The target is the transcription regulator PadR N-terminal domain-containing protein from Candidatus Aminicenantes bacterium.

Target sequence: MRREMTYLSRIEEILLLAIWKLKENAYGIAIRRQVEKDTGISWLSEAIYAPLSRLKDKGYVTSIKAQRSTEKGGRPRIYYQLSPSGLGKLASLQKVNQSLWEGVPDLKKAAENG

Starting binder sequence: MRRLTKREKLERFREGLRAAFPDMPDDELEELMYFVRAAISDKRGVPLSDFFSLSVSSSEALEALKEFVPPDTPEEKIEALADFLEEVAAQ

The predicted pose of the binder on its target:
């Protein structure tokens, strides 16, 4: 008996989005940089690896070790990809988020008038 | 001869990596350090949080380093770093 709609933690949702945006280039440093870009918050490098491991354990991401840089000094990295389940989960959350925000006005304007 | 805390061992580990790769950006060094520790912990079947409770041999460290360092890194540099990491883990 498995629920199709389970809620991820905020950081888990942010990480799935970062991996999707990064396509073939979703390794740890790139993911952290994307999260910082998306949230405006600087994250400790270690703060993303435990949630990534949990997403992998849940089957929402997969990872491979590869060396995709051809430049001198390049090194092997762990690259993450969304599994089909992970993409489906992200799409479901996108729909839920759209529904949650339905009918909510510009909150910045509401706070100014308030 | 005081035992090092986990934090002190992590810093010594970082110092060894920095000495071996003086021009590597900080975030690259941190990623390398994370995955080297993760590889050793995974092989031992121990959570990463317990990494510094392990006695780490130079051969284990060497194997893990070879997985993640730049392939053009001189062998003698990797070997020296592995020996250093064994020494740190023993303190």
């Amino acid at each position: 008996m498995r629920r199709e709609m389970t809620y991820l933690s905020r950081i888990e949702e942010i990480l799935l989005l970062a991996i999707w945006k990064l396509k073939e280039n979703a390794y740890g440093i790139a993911i952290r940089r994307q999260v910082e870009k998306d949230t405006g918050i600087s994250w400790l490098s270690e703060a993303i690896y435990a949630p990534l491991s949990r997403l992998k354990d849940k089957g929402y991401v997969t990872s491979i070790k590869a060396q995709r840089s051809t430049e001198k000094g390049g090194r092997p990295r762990i690259y993450y990809q969304l599994s089909p389940s992970g993409l489906g989960k992200l799409a479901s959350l996108q729909k839920v988020n759209q529904s949650l925000w339905e009918g909510v006005p510009d909150l910045k304007k509401a706070a100014e008038n308030g | 001869m005081r035992r090092l805390t986990k934090r002190e061992k992590l810093e010594r580990f970082r110092e060894g990596l920095r000495a071996a790769f003086p021009d590597m950006p900080d975030d690259e060094l941190e990623e390398l350090m994370y995955f080297v520790r993760a590889a050793i912990s995974d092989k031992r079947g121990v959570p990463l949080s317990d990494f510094f409770s392990l006695s780490v041999s130079s051969s284990e460290a060497l194997e893990a380093l070879k997985e993640f360092v730049p392939p053009d890194t001189p062998e003698e540099k990797i070997e020296a770093l592995a020996d250093f990491l064994e020494e740190v883990a023993a303190q």

All structures and binding effects here are model predictions, so experiments might show something different.

The first candidate makes the binder edits D27R and D72Y. D27, on helix 2, rests against target I29 and forms salt bridges with target R32 and R33, while loop residue D72 only grazes target K72 and G73. The candidate is predicted to bind much more loosely than the parent sequence, meaning the best design so far, which changes only when a candidate beats it. The model cannot place it reliably. An arginine facing two arginines plausibly turns attraction into repulsion.

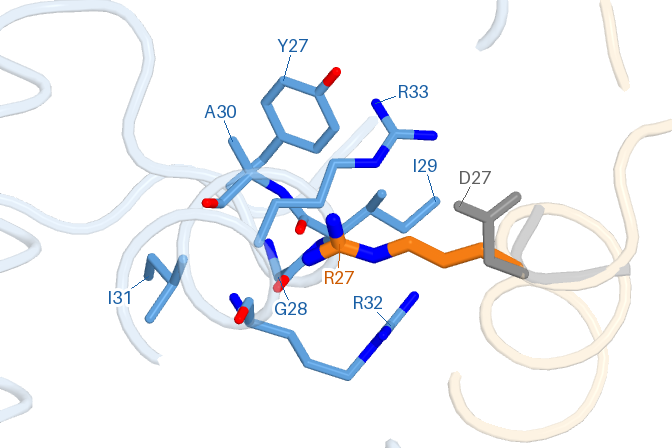
D27R overlaid on the parent's pose near target I29, R32 and R33, with the old side chain gray, the new one orange and target residues blue. In every panel, a dashed line is a polar contact in that particular model; the description keeps to bonds found in a majority of the models.

Next come E31R and D72A. Binder E31, also on helix 2, hydrogen-bonds to the backbone of target G28 and I29, leans on I29, and pairs with target R75 and R77. D72 is peripheral. Relative to the parent sequence, the edits are predicted to make the interaction far weaker. No dependable pose emerges, probably because arginine can neither accept hydrogen bonds from backbone NH groups nor sit comfortably beside positive charges.

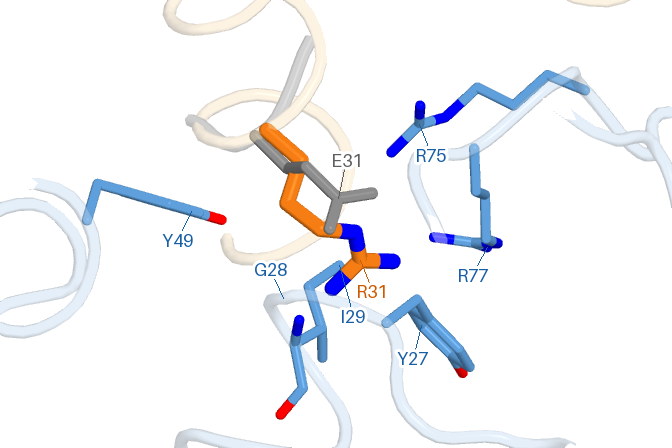
E31R overlaid on the parent's pose, with target G28, I29, R75 and R77.

Consider V56I and V69G, both in binder loops. V56 has no lasting contact, and V69 just brushes target R75 and P76. Predicted affinity falls below that of the parent sequence. Neither site changes its contacts, but binder F35 loses target Y49, while binder E31 gains Y49 and L32 settles against target R75. Glycine may loosen the loop, though the contacts offer no clear explanation.

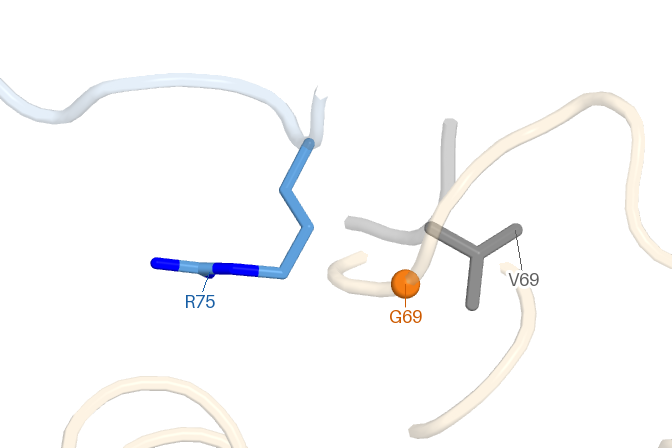
V69G beside target R75.

Another candidate pairs L32E with E67Q. Binder L32 lightly touches target R75, and E67, on helix 4, forms a salt bridge with target K65. Binding is expected to be much looser than for the parent sequence, and the binder's position becomes uncertain. Glutamine gives up a charge pair, and replacing leucine with glutamate may disturb the binder's own packing. Either could be responsible.

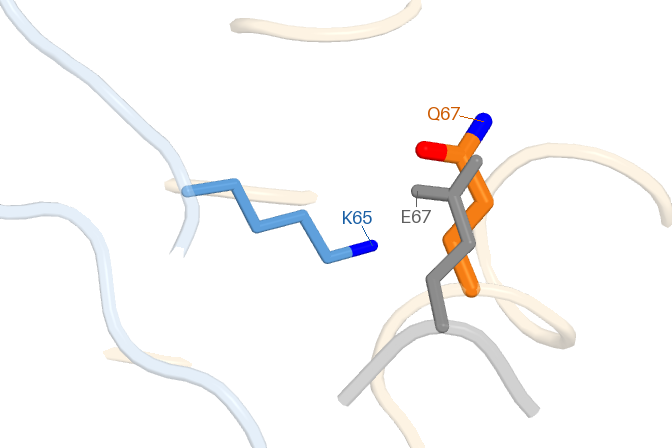
E67Q beside target K65.

E28M arrives with D72W. Binder E28 lies against target I29, makes a backbone-mediated hydrogen bond with target R75, and forms salt bridges with R75 and R77. D72 skims the target's edge. Compared with the parent sequence, the modelled interaction is far weaker, with no reliable placement. Methionine cannot pair with the arginines, although every candidate lacking D72 has also failed to dock, so the blame stays open.

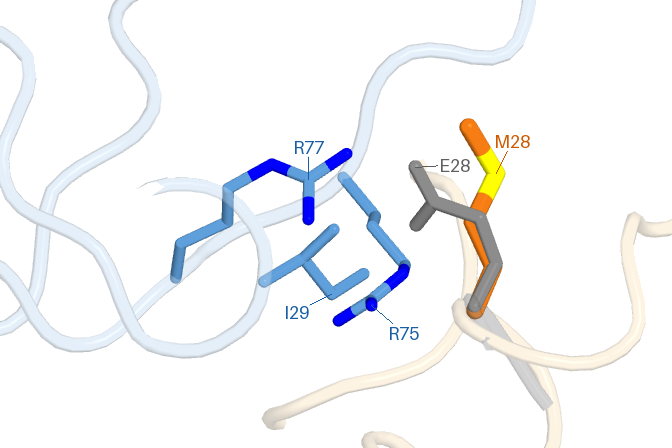
E28M overlaid on the parent's pose, with target I29, R75 and R77.

Take E30D and F68L. Binder E30 sits near the like charge of target E46, and the F68 ring lies against target K65 and I78. Computed affinity is lower than the parent's. D30 only grazes target S45, and L68 keeps faint contact with target K65, R75 and P76, while binder F35 picks up target Y80. Leucine seems too small to cover the surface that the ring did.

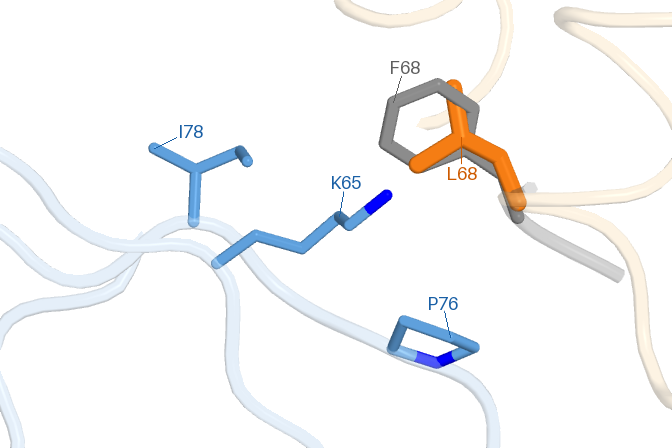
F68L with target K65, P76 and I78.

The next edits are E31V and Y34F. Binder E31 links the target's G28 and I29 backbone to R75 and R77, and binder Y34 rests on target Y49. This candidate is predicted to bind far more loosely than the parent sequence, and the model finds no trustworthy arrangement. Phenylalanine keeps the ring, whereas valine loses all of glutamate's polar contacts, making E31V the stronger suspect.

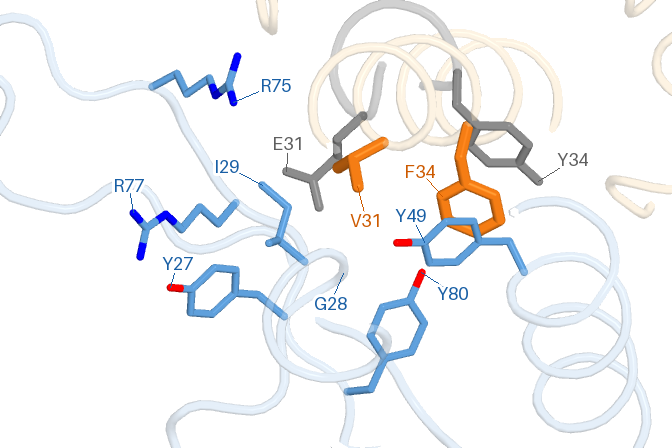
E31V and Y34F with target G28, I29, Y49, R75 and R77.

D27Y and E31T replace two binder acids, the first paired with target R32 and R33, the second with target R75 and R77. Relative to the parent sequence, they weaken the predicted interaction. The binder adopts a different pose, where T31 touches and hydrogen-bonds to target R32, and Y27 skims target R32, R33 and E36. The lost charge pairs may have been what fixed the original orientation.

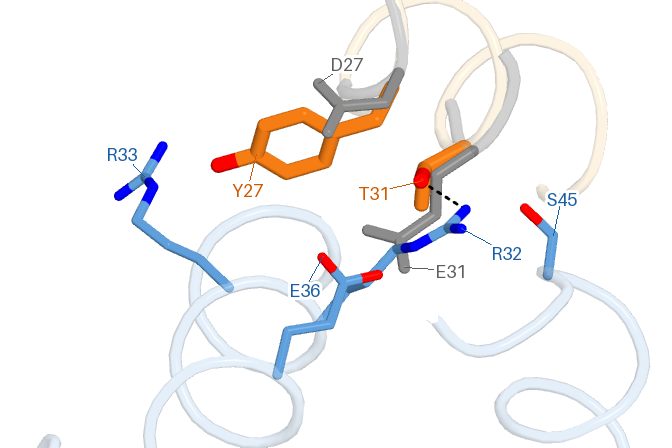
E31T and D27Y near target R32, R33, E36 and S45, with the old binder overlaid on the new pose.

Now consider E28L and E31D. Both binder glutamates contact target I29 and share target R75 and R77. Predicted affinity drops far below the parent's, and no convincing pose remains. Aspartate preserves the charge at 31 with less reach, while leucine removes it at 28. Together they may leave too little to hold the arginines.

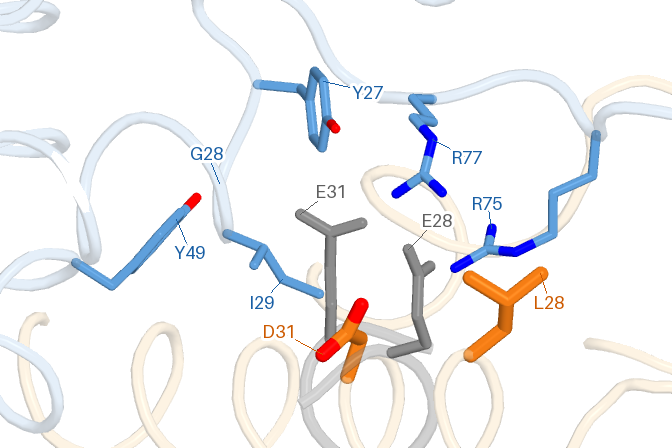
E31D and E28L with target G28, I29, R75 and R77.

A38L and V56I alter binder residues on helix 2 and in a loop, neither with a stable target contact. The candidate is predicted to bind more tightly than the parent sequence, and both edits carry forward. The new side chains still make no steady contact, but binder Y34 gains a hydrogen bond to the backbone of target Y49, and binder F35 reaches target Y80. The benefit looks indirect, perhaps a reseating of helix 2. V56I appeared earlier in a losing pair, which does not settle its role.

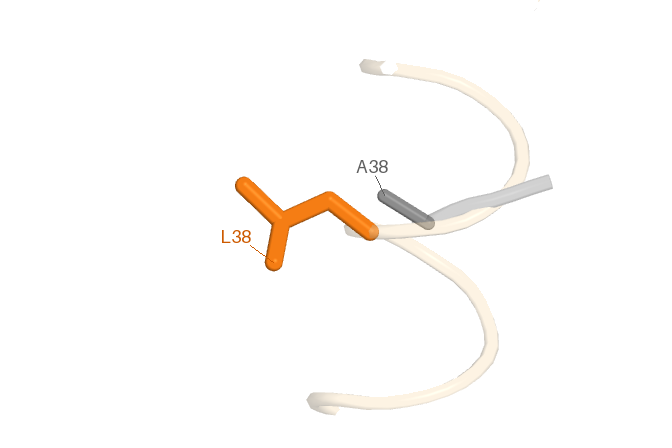
A38L, with no target residue close enough to be drawn.

E28Q and E31A change the two binder glutamates that pair with target R75 and R77, one of which also holds the target's G28 and I29 backbone. Against the new parent sequence, the interaction is predicted to be far weaker. The binder cannot be placed with any certainty. With both charges gone, the arginines presumably have little to attract.

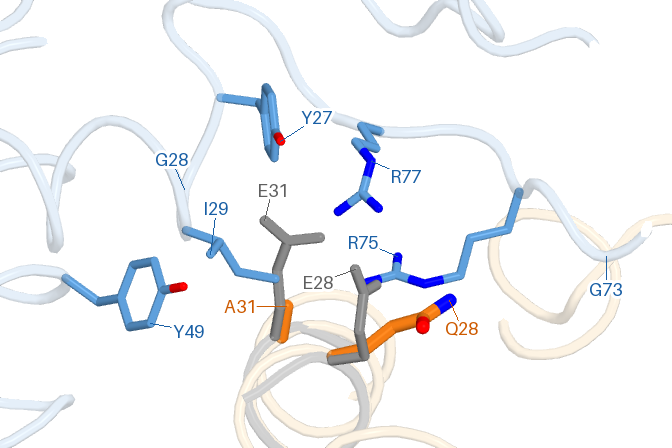
E31A and E28Q overlaid on the parent's pose, with target G28, I29, R75 and R77.

Consider P25E and F35D. Binder P25 is a loop residue with no regular target contact, while F35 nestles against target Y49, I78 and Y80. Predicted affinity rises far above the parent's, and this candidate becomes the parent sequence. D35 keeps I78 and adds a salt bridge to target R75, whereas E25 makes no lasting contact.

Elsewhere, binder E30 meets target S45, E31 presses on target G28, and L32 on R75. Binder E28 gives up target I29 and its backbone-mediated bond with R75, and Y34 loses its bond to the Y49 backbone. Another acid beside the arginines plausibly outweighs the lost ring, although P25E may contribute too.

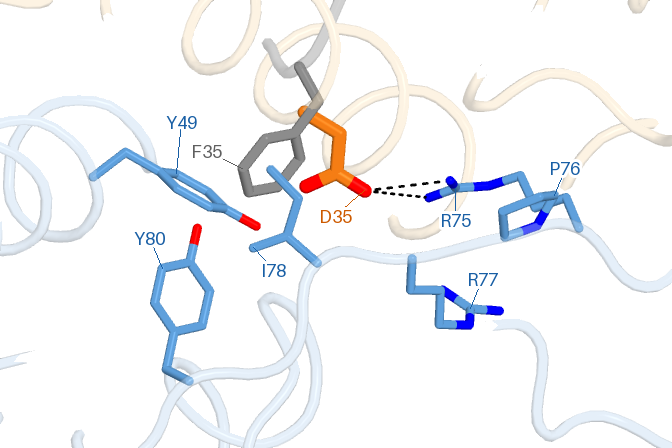
F35D with target Y49, R75, R77, I78 and Y80.

E31D returns, this time with D42F. Binder E31 holds target G28, I29, R75 and R77, and binder D42 lies near the like charge of target D57. Predicted binding is on par with the parent sequence, which stays in place. D31 keeps both salt bridges and trades the backbone hydrogen bonds for one to target Y49. F42 lies against target S53 and K56, and binder D27 adds a backbone-mediated bond with target R32. A shorter acid appears tolerable here, though F42 could be offsetting a cost.

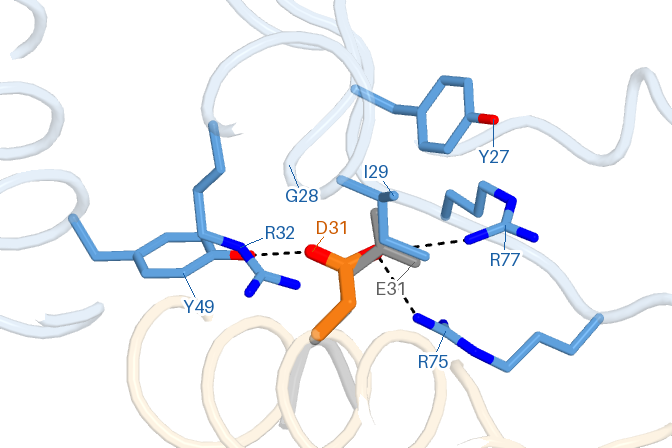
E31D with target G28, I29, Y49, R75 and R77.

In E28D with E31Q, the binder residues replaced again form salt bridges with target R75 and R77, and E31 also bonds to the target backbone. Relative to the parent sequence, the computed interaction is much weaker. D28 retains its salt bridges. Q31 retains the backbone bonds to G28 and I29 but loses its charge pairs. Binder Y34 also shifts from target E46 to Y80, and E30 stops resting against target S45. Hydrogen bonding at 31 seems insufficient without the charge.

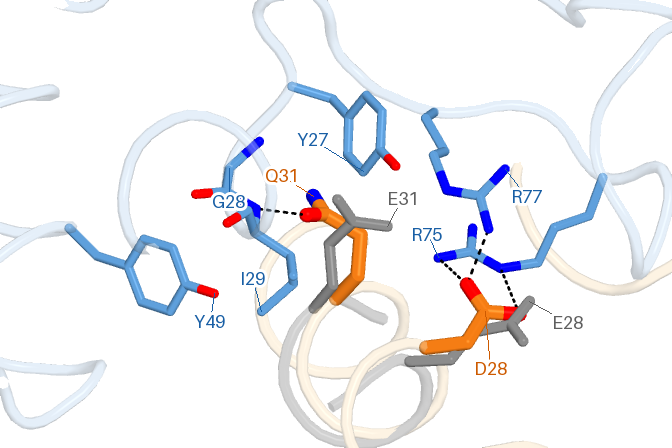
E31Q and E28D with target G28, I29, R75 and R77.

Take E31K and P70H. Binder E31 pairs with target R75 and R77, and loop residue P70 leans on R75. Modelled affinity is far lower than the parent's, with no credible pose. As with arginine earlier, a positive side chain at 31 probably repels its former partners. Losing the proline may add to the harm.

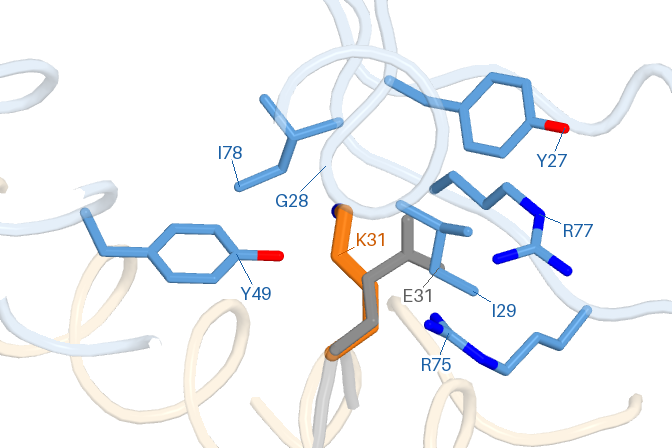
E31K overlaid on the parent's pose, with target G28, I29, R75 and R77.

E31M comes with L38V. Binder E31 makes its usual backbone bonds and salt bridges, and in the present parent, binder L38 touches target Y49, S53 and I78. The candidate is expected to bind much more loosely than the parent sequence. M31 still lies against target G28 and I29 but has no polar contacts, and V38 reaches only I78. Binder D27 gains a salt bridge with target R32, apparently too little to make up for the lost charge and bulk.

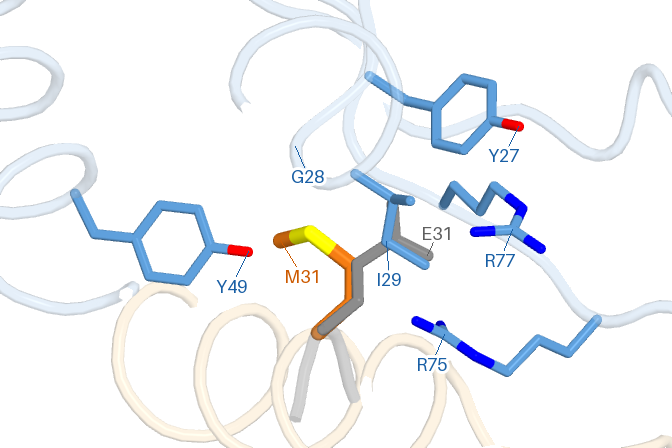
E31M with target G28, I29, R75 and R77.

Next are E30D and Y34D. Binder E30 touches and hydrogen-bonds to target S45. Binder Y34 spreads across target S45, E46 and Y49, bonding to both the backbone and side chain of E46. Compared with the parent sequence, the edits make the predicted interaction far weaker. D30 loses steady contact, and D34 keeps only Y49. These short acids probably lack the reach and surface needed, and the acidic E46 offers them no charge partner.

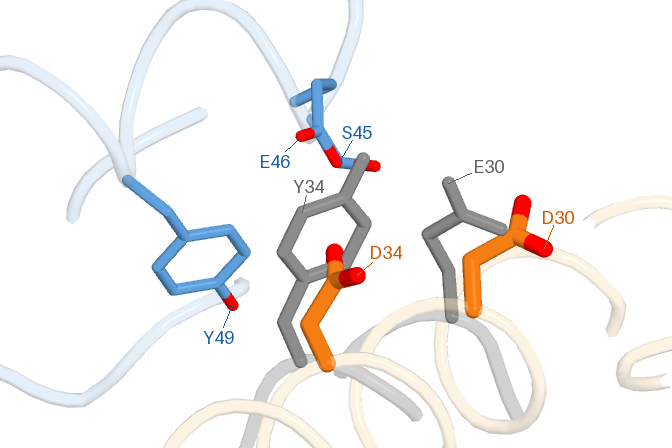
Y34D and E30D with target S45, E46 and Y49.

Consider E30Y and D35E. Binder E30 bonds to target S45, while binder D35 pairs with target R75 and touches I78. Expected affinity is lower than the parent's. E35 keeps those contacts, and adds target R77 and a hydrogen bond to the I78 backbone. Y30 covers target S45 and E46 without the old hydrogen bond, and binder Y34 loses its bond to the E46 side chain. The cost may lie in this disturbed polar patch, though the edits are not tested separately.

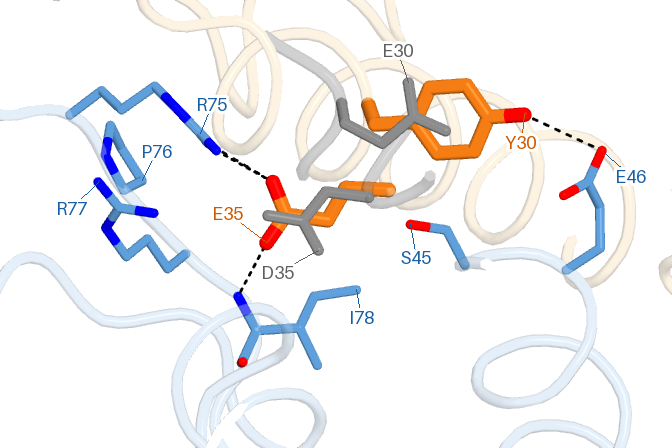
D35E and E30Y with target S45, E46, R75, R77 and I78.

D35K and L38Y replace the binder aspartate paired with target R75 and the leucine set against target Y49, S53 and I78. Predicted binding is far looser than for the parent sequence, and the model settles on no reliable pose. Lysine would face a like charge, and tyrosine may be too large for the space leucine fills.

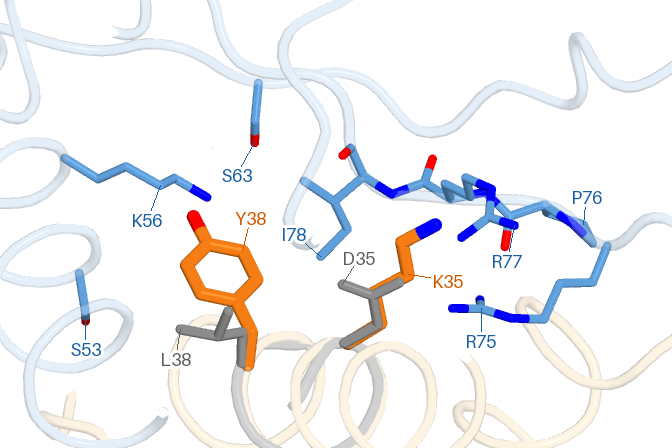
L38Y and D35K overlaid on the parent's pose, with target S53, K56, R75 and I78.

The best design overall carries P25E, F35D, A38L and V56I. It is predicted to bind far better than the starting binder, and its interface is modelled with confidence.

Final binder sequence: MRRLTKREKLERFREGLRAAFPDMEDDELEELMYDVRLAISDKRGVPLSDFFSLSISSSEALEALKEFVPPDTPEEKIEALADFLEEVAAQ

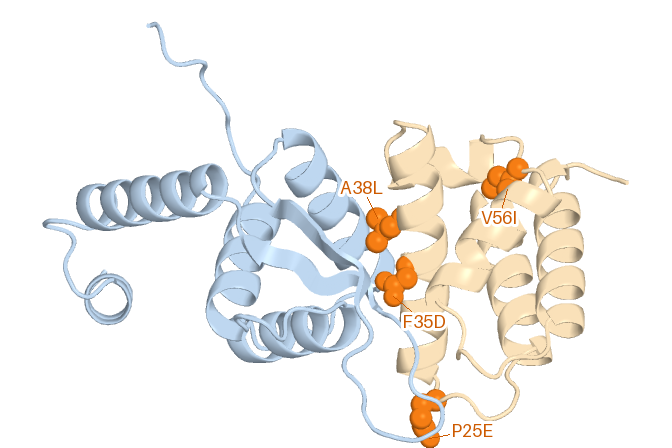
The final complex, with the target pale blue, the binder pale orange and side chains that differ from the start as orange spheres.

The predictions favor a binder whose helix 2 presents acids to the target's arginines. Binder E28 and E31 pair with target R75 and R77, D35 with R75, and D27 with R33. Position 31 has the most evidence behind it: glutamate also reaches the target's G28 and I29 backbone, and aspartate is the only replacement found in a candidate that holds level.

Beside this charged patch, the predictions favor side chains that fit closely. Binder Y34 supplies a ring and hydrogen bonding across target S45, E46 and Y49, supported by E30 bonding to S45 and binder R37 pairing with E46. A medium-sized hydrophobic residue, L38, fits against target Y49, S53 and I78, while aromatic F68 covers target K65, R77 and I78.

The changes to avoid are positive charges at binder positions 27, 31 and 35, neutral residues at 28 or 31, short acids at 30 and 34, and loss of bulk at 38 or 68. Since every candidate changes two residues, these preferences are inferences from paired edits and their modelled contacts.